# An antibody Fv against the C-terminal domain of Wadjet protein JetD

The starting design is an antibody Fv that sits across helices and loops of a JetD C-terminal domain-containing protein from a Gammaproteobacteria bacterium. Nothing here has been made or assayed; all structures and binding effects are predictions.

Target: MIKLTYWGDIDADGFFILNEVRKYAPAITSFMMDRAVLELYQSPMVMENHTLALKELTLLTEQEYELYKSLNTGLFSGNRLEQEKIPLQYVQTQLRQWICETQ

Starting Fv: VH: EVQLVESGGGLVQPGRSLRLSCAASGFTLSSYAIHWVRQAPGKGLEWVSGIYAGGGYTDYADSVKGRFTISRDNAKNSLYLQMNSLRAEDTALYYCAKIDVGSSRKFELNYYWGQGTLVTVSS VL: DIQMTQSPSSLSASVGDRVTITCRASQSIGDYLNWFQHKPGKAPKLLIYGASNLASGVPSRFSGSGSGTDFTLTISSLQPEDFATYYCQQFPPNRPWTFGQGTKLEIK

Predicted structure:
Amino acid sequence: MIKLTYWGDIDADGFFILNEVRKYAPAITSFMMDRAVLELYQSPMVMENHTLALKELTLLTEQEYELYKSLNTGLFSGNRLEQEKIPLQYVQTQLRQWICETQ
Amino acid sequence: EVQLVESGGGLVQPGRSLRLSCAASGFTLSSYAIHWVRQAPGKGLEWVSGIYAGGGYTDYADSVKGRFTISRDNAKNSLYLQMNSLRAEDTALYYCAKIDVGSSRKFELNYYWGQGTLVTVSS
Amino acid sequence: DIQMTQSPSSLSASVGDRVTITCRASQSIGDYLNWFQHKPGKAPKLLIYGASNLASGVPSRFSGSGSGTDFTLTISSLQPEDFATYYCQQFPPNRPWTFGQGTKLEIK
Repeated sequence: MIKLTYWGDIDADGFFILNEVRKYAPAITSFMMDRAVLELYQSPMVMENHTLALKELTLLTEQEYELYKSLNTGLFSGNRLEQEKIPLQYVQTQLRQWICETQ
Repeated sequence: EVQLVESGGGLVQPGRSLRLSCAASGFTLSSYAIHWVRQAPGKGLEWVSGIYAGGGYTDYADSVKGRFTISRDNAKNSLYLQMNSLRAEDTALYYCAKIDVGSSRKFELNYYWGQGTLVTVSS
Repeated sequence: DIQMTQSPSSLSASVGDRVTITCRASQSIGDYLNWFQHKPGKAPKLLIYGASNLASGVPSRFSGSGSGTDFTLTISSLQPEDFATYYCQQFPPNRPWTFGQGTKLEIK
């Protein structure tokens, strides 16, 4: 069975896209869009102006939605972490874990 | 229940040092951004300093940069503000504050504040 | 740093009046603006977040509007418990936090 996962920038738009993708792929998971990544990689985070009016995004998990809210309320040193700023070695480790867990 | 309790305020002479504490209960301090905000007598609110979740990233108002240091002790679940080279204009009621976004899908933004601790800098 | 300028600095009004307080940012902050109510001897209370969203437990007579640089807090029908000082705040994630100088609302 093919398991789908989504990996986007960790910001308000990334979570909005995940919510929209789940309308077509309800079982898709998120990959490396979690609090652990943000706590490790705050240094390359940037601050971008966004509309604070948060959407309900009903197709996010509880943990995904809590992070989406936290990004837009100043929990971390920035509100956007680009995928490209995460070291490749970390990505490879997380990908191997994901493959093991889905088999 | 979230609680923040400030302590360590008092009367101190200009040029001296003082350390404020903010004891947190009901949440893990290192998982949130926590800030110091002050109000001088007859004046408005002024943000002083913040420490962000996780890795100890900090920020300071220009008026205190180089003199004040915010820090966190995870074992005691406490926040500190080390205030060096105090000046008369640092006289204020000092609050610690936490942002809470609630647990529900309905977006709720709340601030949790302590009751403040008074610092008086006077010769 | 972003400067927040409130107008007026003080205001006298009667119970039942419609009250408007404005806040201007020195550069665009989108809608990253909060309004606080502060009464003597109490911690500040969040009224409006993100320019226009009513905080939990806040009466519906409070409303906020604006985006970019110009923001307004409105109290549609003033009540006795509304006498306080009101602050706008440029809000995280925009750093640093900056507050307006305050608007003191007094009973006429």

Binder residues carry H: or L: for the heavy or light chain, and target residues have no prefix. Numbering is sequential along each chain.

CDR-H1 and CDR-H2 gather around the loop bearing Leu75 and Phe76. CDR-H3 lies against a helix, its backbone hydrogen-bonding to Lys69 and its side chains covering Thr73. The light chain meets the loop from Met47 to Leu52. Each variant is compared with the reference, the best design so far, initially this one.

## L:F91L

L:Phe91, in CDR-L3, packs against Leu52 and Thr73. With leucine there, predicted binding is unchanged. The smaller side chain keeps Leu52 but loses Thr73, suggesting that the ring's extra reach contributes little.

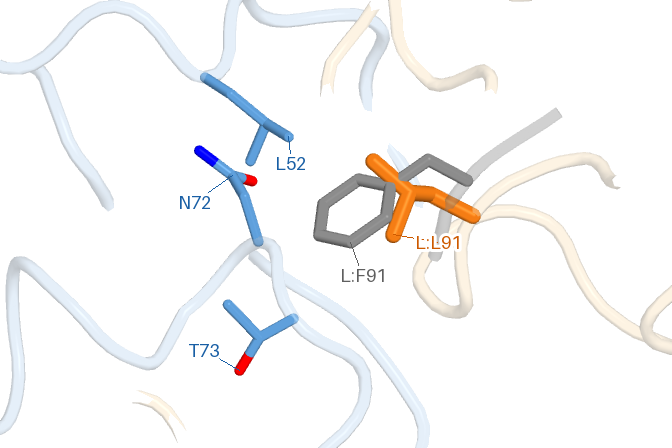
L:F91L near Leu52, Asn72 and Thr73, with the old side chain gray, the new one orange and target residues blue. These views use one predicted model apiece and draw its polar contacts as dashes; a bond that most other predictions lack is treated as absent in the text.

## L:P92S

Next along the loop, L:Pro92 only grazes Asn72, Thr73 and Gly74. Serine brings neither a predicted gain nor a loss. It makes no lasting target contact, and the proline probably had little to give up.

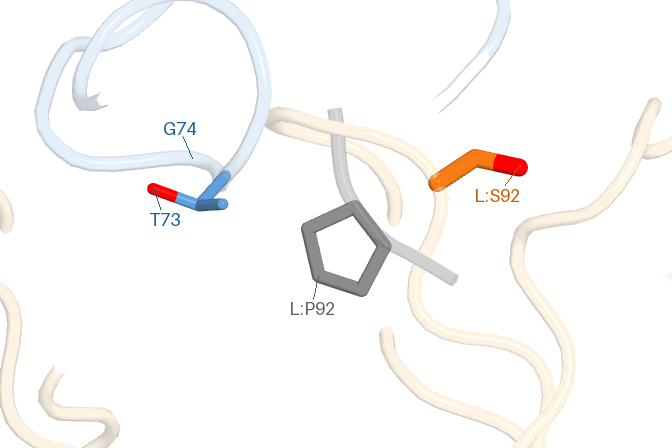
L:P92S with Thr73 and Gly74.

## H:R105S/L:P93S

H:Arg105, in CDR-H3, packs and hydrogen-bonds against Tyr65 and reaches the backbone of Leu57, Leu60 and Thr61. L:Pro93 rests on Met47 and Asn79. The double serine variant is about as likely to bind, by the model. Its pose differs, however: H:Ser105 brushes Gln63 and Glu66, while L:Ser93 makes a backbone hydrogen bond with Leu54. The tie therefore says little about either residue in the original pose.

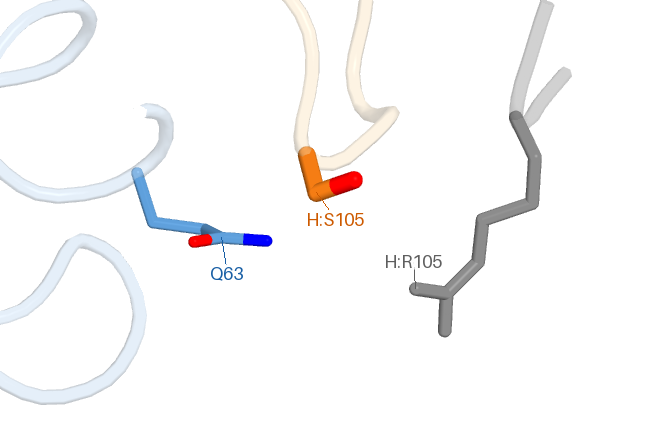
H:R105S near Gln63, with the old binder superposed on the new pose.

## H:Y52V

H:Tyr52, in CDR-H2, lies on Phe76 and Ser77. Valine leaves predicted binding where it was. It retains Phe76, and L:Arg95 gains hydrogen bonds to the backbone of Gly74 and Phe76, perhaps offsetting the loss of Ser77.

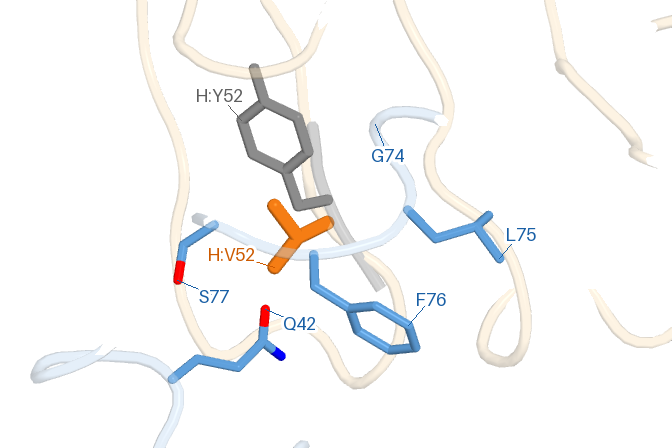
H:Y52V beside Gln42 and the Gly74–Ser77 loop.

## H:R105V/L:R95V

This variant replaces H:Arg105 together with L:Arg95, which packs on Met47 and bonds to the Ser77 backbone. Predicted binding holds level. H:Val105 preserves the packing and backbone hydrogen bond at Tyr65, whereas L:Val95 loses steady contact with the target. The arginines' long-reaching hydrogen bonds seem dispensable here.

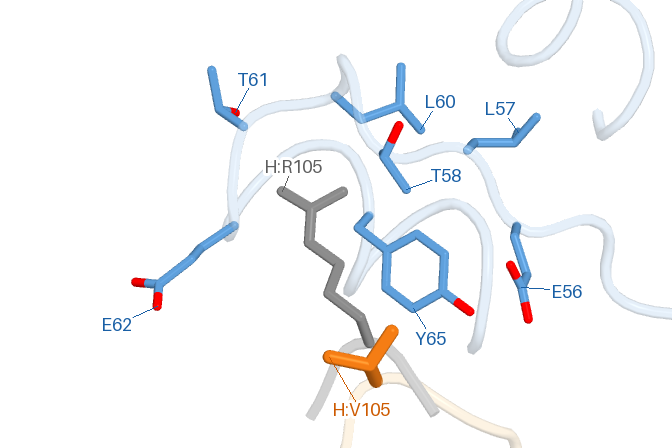
H:R105V with Tyr65 and nearby residues including Leu57, Leu60 and Thr61.

## H:S104E/H:R105T

H:Ser104 bonds to Lys69 through its backbone, next to H:Arg105 on Tyr65. Changing both gives a predicted loss. H:Glu104 keeps the backbone bond but brings negative charge close to Glu62 and Glu66. H:Thr105 loses Tyr65, and H:Val101 lets go of Lys69. Repulsion is plausible, though it cannot be separated from the effect of the threonine.

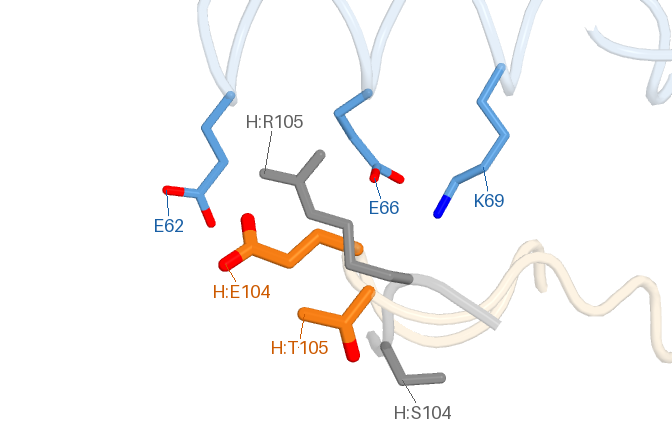
H:S104E/H:R105T near Glu62, Glu66 and Lys69, with the old binder superposed on the new pose.

## H:G54T

H:Gly54, in CDR-H2, makes only glancing contact with Gln42. The threonine variant is a poorer predicted binder. It adds a hydrogen bond to Gln42, while L:Phe91 slips off Thr73, and these contacts do not readily explain the loss. Possibly a β-branched residue strains the loop without burying enough surface to compensate.

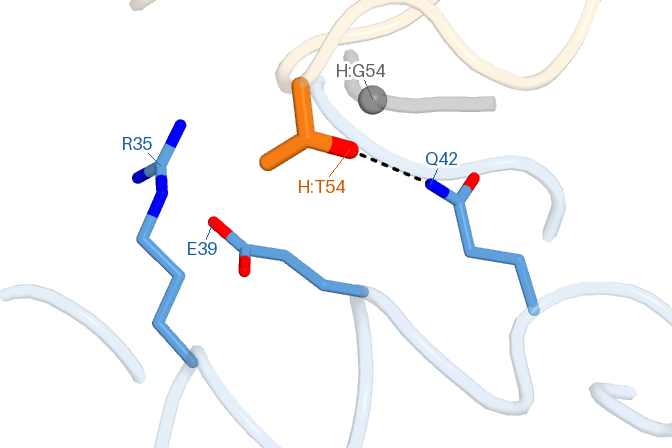
H:G54T with Arg35, Glu39 and Gln42.

## L:Y32M

L:Tyr32, in CDR-L1, covers His50, Thr51 and Leu52. Methionine makes no appreciable difference to predicted binding. Only the Thr51 packing survives, so this edge of the interface appears tolerant.

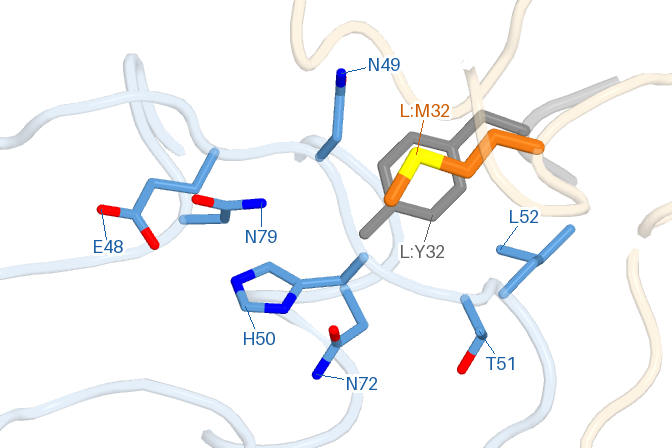
L:Y32M beside Glu48–Leu52, Asn72 and Asn79.

## H:Y32F

The heavy chain's H:Tyr32, in CDR-H1, packs against Leu75. Predicted binding is unaffected by the change to phenylalanine. The ring still meets Leu75, which suggests that the hydroxyl adds little to this nonpolar contact.

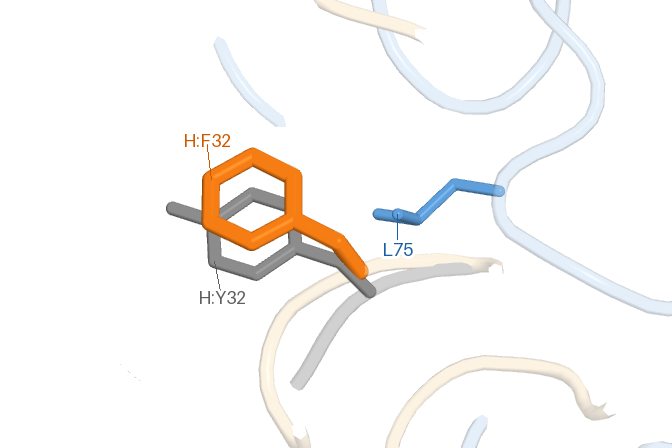
H:Y32F against Leu75.

## H:Y52S/L:D31F

H:Tyr52 contacts Phe76 and Ser77, while L:Asp31, in CDR-L1, touches Thr51 and Leu52 and bonds to the Leu52 backbone. This pair of substitutions is predicted to destabilize the complex. No reliable pose emerges, so there are no new contacts to read. Serine may lack the nonpolar surface that valine still offered Phe76, or phenylalanine may be too bulky at L:31. None of the variants so far displaces the starting design.

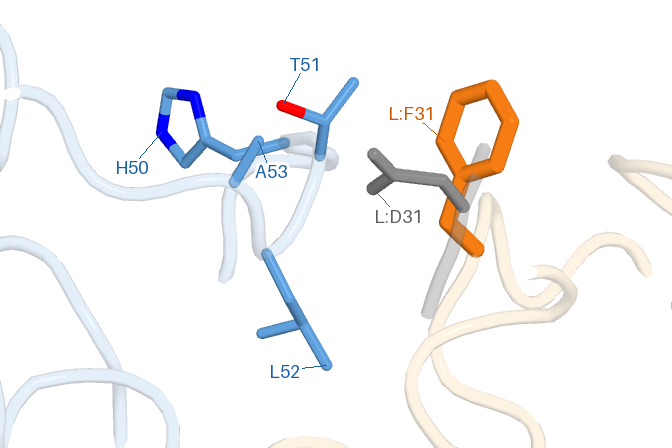
L:D31F beside His50, Thr51, Leu52 and Ala53.

## H:Y57L/H:V101I

H:Tyr57, in CDR-H2, packs on Gln42, Ser43 and Ser77 and bonds to the Ser43 backbone. H:Val101, in CDR-H3, sits on Lys69 and Thr73. The variant is a better predicted binder and becomes the reference. H:Leu57 keeps only Gln42, while H:Ile101 holds the valine's contacts and adds Ser70. Fuller packing against the helix is an attractive explanation, but neither substitution is tried alone.

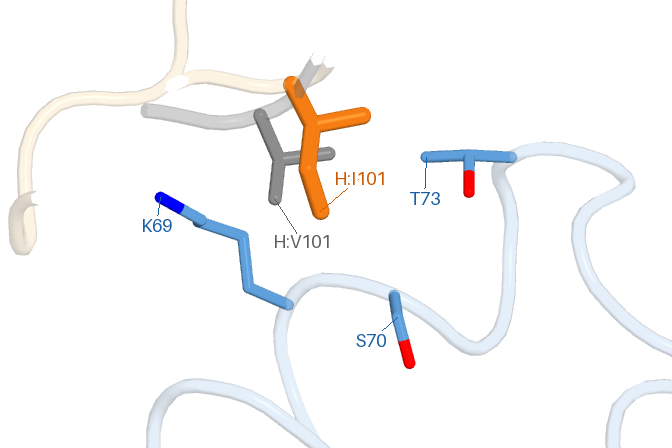
H:V101I with Lys69, Ser70 and Thr73.

## H:I99T/L:P92N

H:Ile99, near the base of CDR-H3, scarcely reaches Thr73, and L:Pro92 now has no steady partner. Predicted binding stays much the same, and the reference stands. H:Thr99 and H:Ile101 both settle on Leu75, while L:Asn92 stays clear of the target. The added packing is apparently insufficient in this combination.

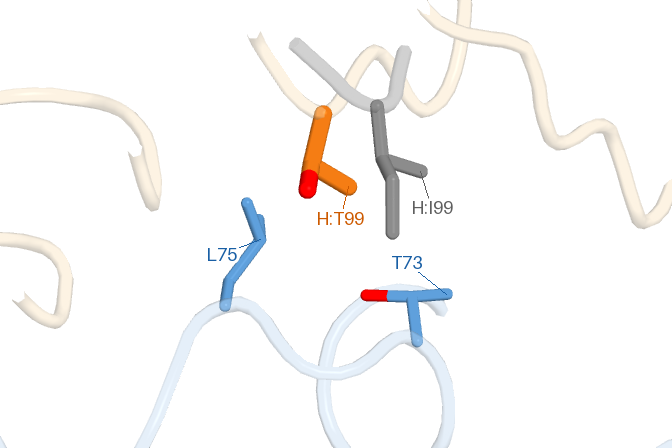
H:I99T with Thr73 and Leu75.

## H:I99T/L:D31T

The same threonine substitution is now paired with a change at L:Asp31, which in the reference bonds to the Leu52 backbone. The result is a large predicted gain, and both substitutions are carried forward. H:Thr99 and H:Ile101 again meet Leu75, H:Phe107 adds Asn72, and H:Leu109 regains Thr73. L:Thr31 itself hardly touches Leu52.

The contrast with the previous variant points toward L:D31T, although it may need H:Thr99, or L:Asn92 may have masked a benefit. Replacing a carboxylate with a small neutral group could ease desolvation and let CDR-H3 seat more closely.

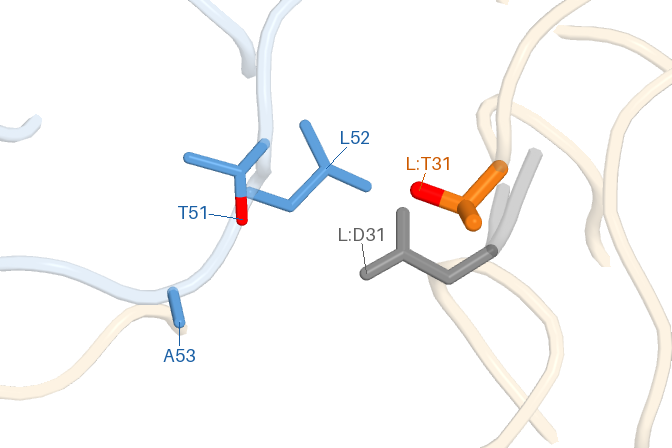
L:D31T beside Thr51, Leu52 and Ala53.

## H:S104V

H:Ser104 still makes its backbone hydrogen bond to Lys69. With valine, predicted binding is reduced. That bond persists and the side chain meets Glu62, but H:Arg105 loses its backbone bond to Tyr65 and H:Phe107 leaves Asn72. A larger residue here probably disturbs the seating of the loop, which could also apply to the earlier glutamate.

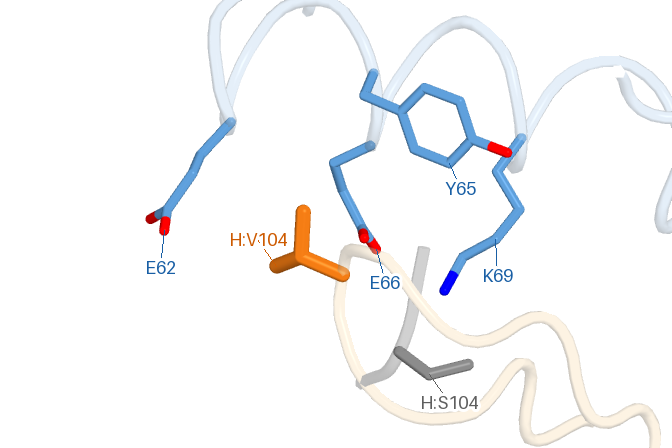
H:S104V near Glu62, Tyr65, Glu66 and Lys69, with the old binder superposed on the new pose.

## H:S104P/H:F107Y

Here H:Ser104, bonded to Lys69, changes along with H:Phe107, which packs on Leu52, Leu54, Asn72 and Thr73. The variant is less likely to bind, by the model. H:Pro104 touches Glu62, and the backbone bonds to Lys69 shift from H:102 and H:104 to H:103 and H:106. H:Tyr107 bonds to the Asn72 backbone but gives up Leu52. Either the rearranged loop or the more polar ring could be responsible.

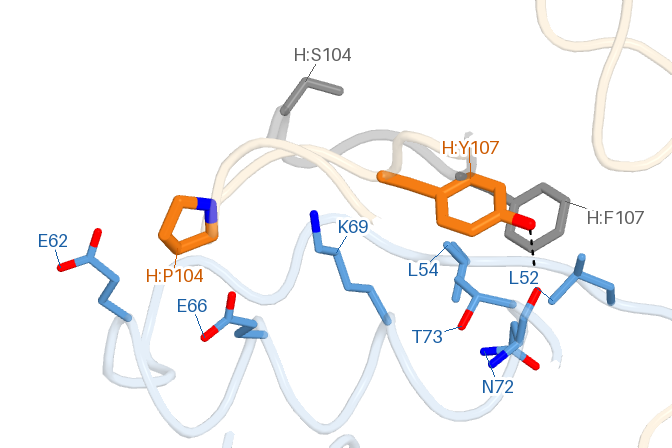
H:S104P/H:F107Y with Leu52, Leu54, Glu62, Glu66, Lys69, Asn72 and Thr73.

## H:R105A/H:F107M

In the reference, H:Arg105 packs on Tyr65 and H:Phe107 spans Leu52, Leu54, Asn72 and Thr73. Replacing them produces a large predicted loss. H:Ala105 keeps the backbone bond to Tyr65 without the packing, and H:Met107 loses Asn72. Since valine was tolerated at H:105 in an earlier background, the cost probably lies in lost Tyr65 packing, the missing ring at H:107, or both.

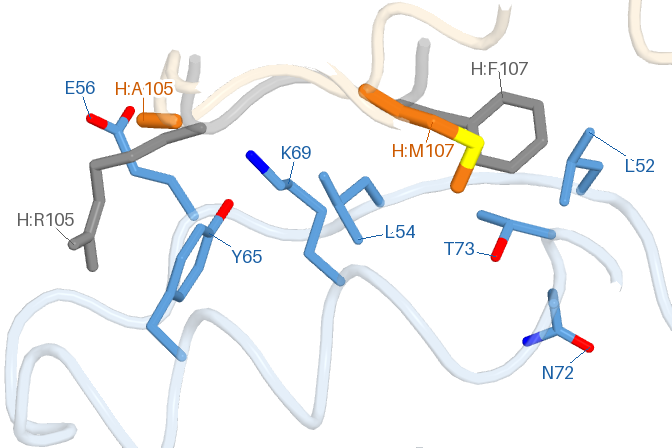
H:R105A/H:F107M with nearby residues including Leu52, Leu54, Tyr65, Asn72 and Thr73.

## H:G54Y

H:Gly54 now just brushes Glu39. Tyrosine is predicted to stabilize the complex, and this variant becomes the reference. The ring packs against Arg35, Leu38, Glu39 and Phe76, and H:Tyr52 gains Leu75, although H:Ser31 loses its backbone bond to Arg35. Unlike threonine, tried in the starting background, tyrosine spans the surface between helix and loop, likely burying enough to repay the loss of glycine's flexibility.

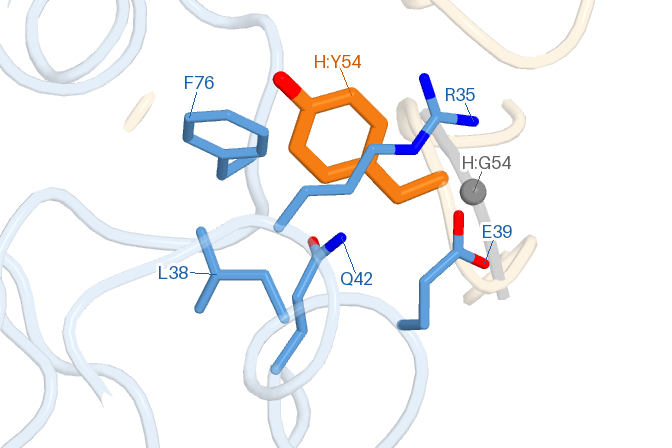
H:G54Y with Arg35, Leu38, Glu39, Gln42 and Phe76.

## The resulting design

The best design carries H:G54Y/H:Y57L/H:I99T/H:V101I/L:D31T. It is a far better predicted binder than the start, and its interface is modelled with confidence.

Final Fv: VH: EVQLVESGGGLVQPGRSLRLSCAASGFTLSSYAIHWVRQAPGKGLEWVSGIYAYGGLTDYADSVKGRFTISRDNAKNSLYLQMNSLRAEDTALYYCAKTDIGSSRKFELNYYWGQGTLVTVSS VL: DIQMTQSPSSLSASVGDRVTITCRASQSIGTYLNWFQHKPGKAPKLLIYGASNLASGVPSRFSGSGSGTDFTLTISSLQPEDFATYYCQQFPPNRPWTFGQGTKLEIK

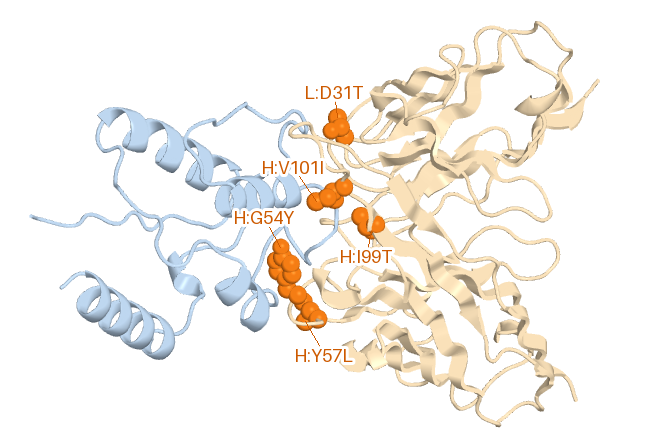
The final complex, with the target pale blue, the binder pale orange and side chains that differ from the start as orange spheres.

## What this target wants from a binder

The predictions favor close, largely nonpolar packing around Leu75 and Phe76. H:Tyr32, H:Ala33, H:Tyr52, H:Ala53, H:Thr99 and H:Ile101 surround Leu75, and an aromatic ring at H:54 links Phe76 to the Arg35–Glu39 helix. H:32 accepts phenylalanine and H:52 accepts valine. Isoleucine at H:101 is favored together with leucine at H:57.

Along the Tyr65–Lys69 helix, they favor preserving the CDR-H3 backbone bonds to Lys69, with serine at H:104, enough side chain at H:105 to pack on Tyr65, and phenylalanine at H:107 over Leu52, Leu54 and Thr73. The light chain is more forgiving at L:32, L:91 and L:92, while a small neutral threonine at L:31 is favored alongside H:Thr99.

The choices to avoid, by the model, are threonine at H:54, larger residues at H:104 (including an acid near Glu62 and Glu66), trimming H:105 and H:107 together, and pairing serine at H:52 with phenylalanine at L:31.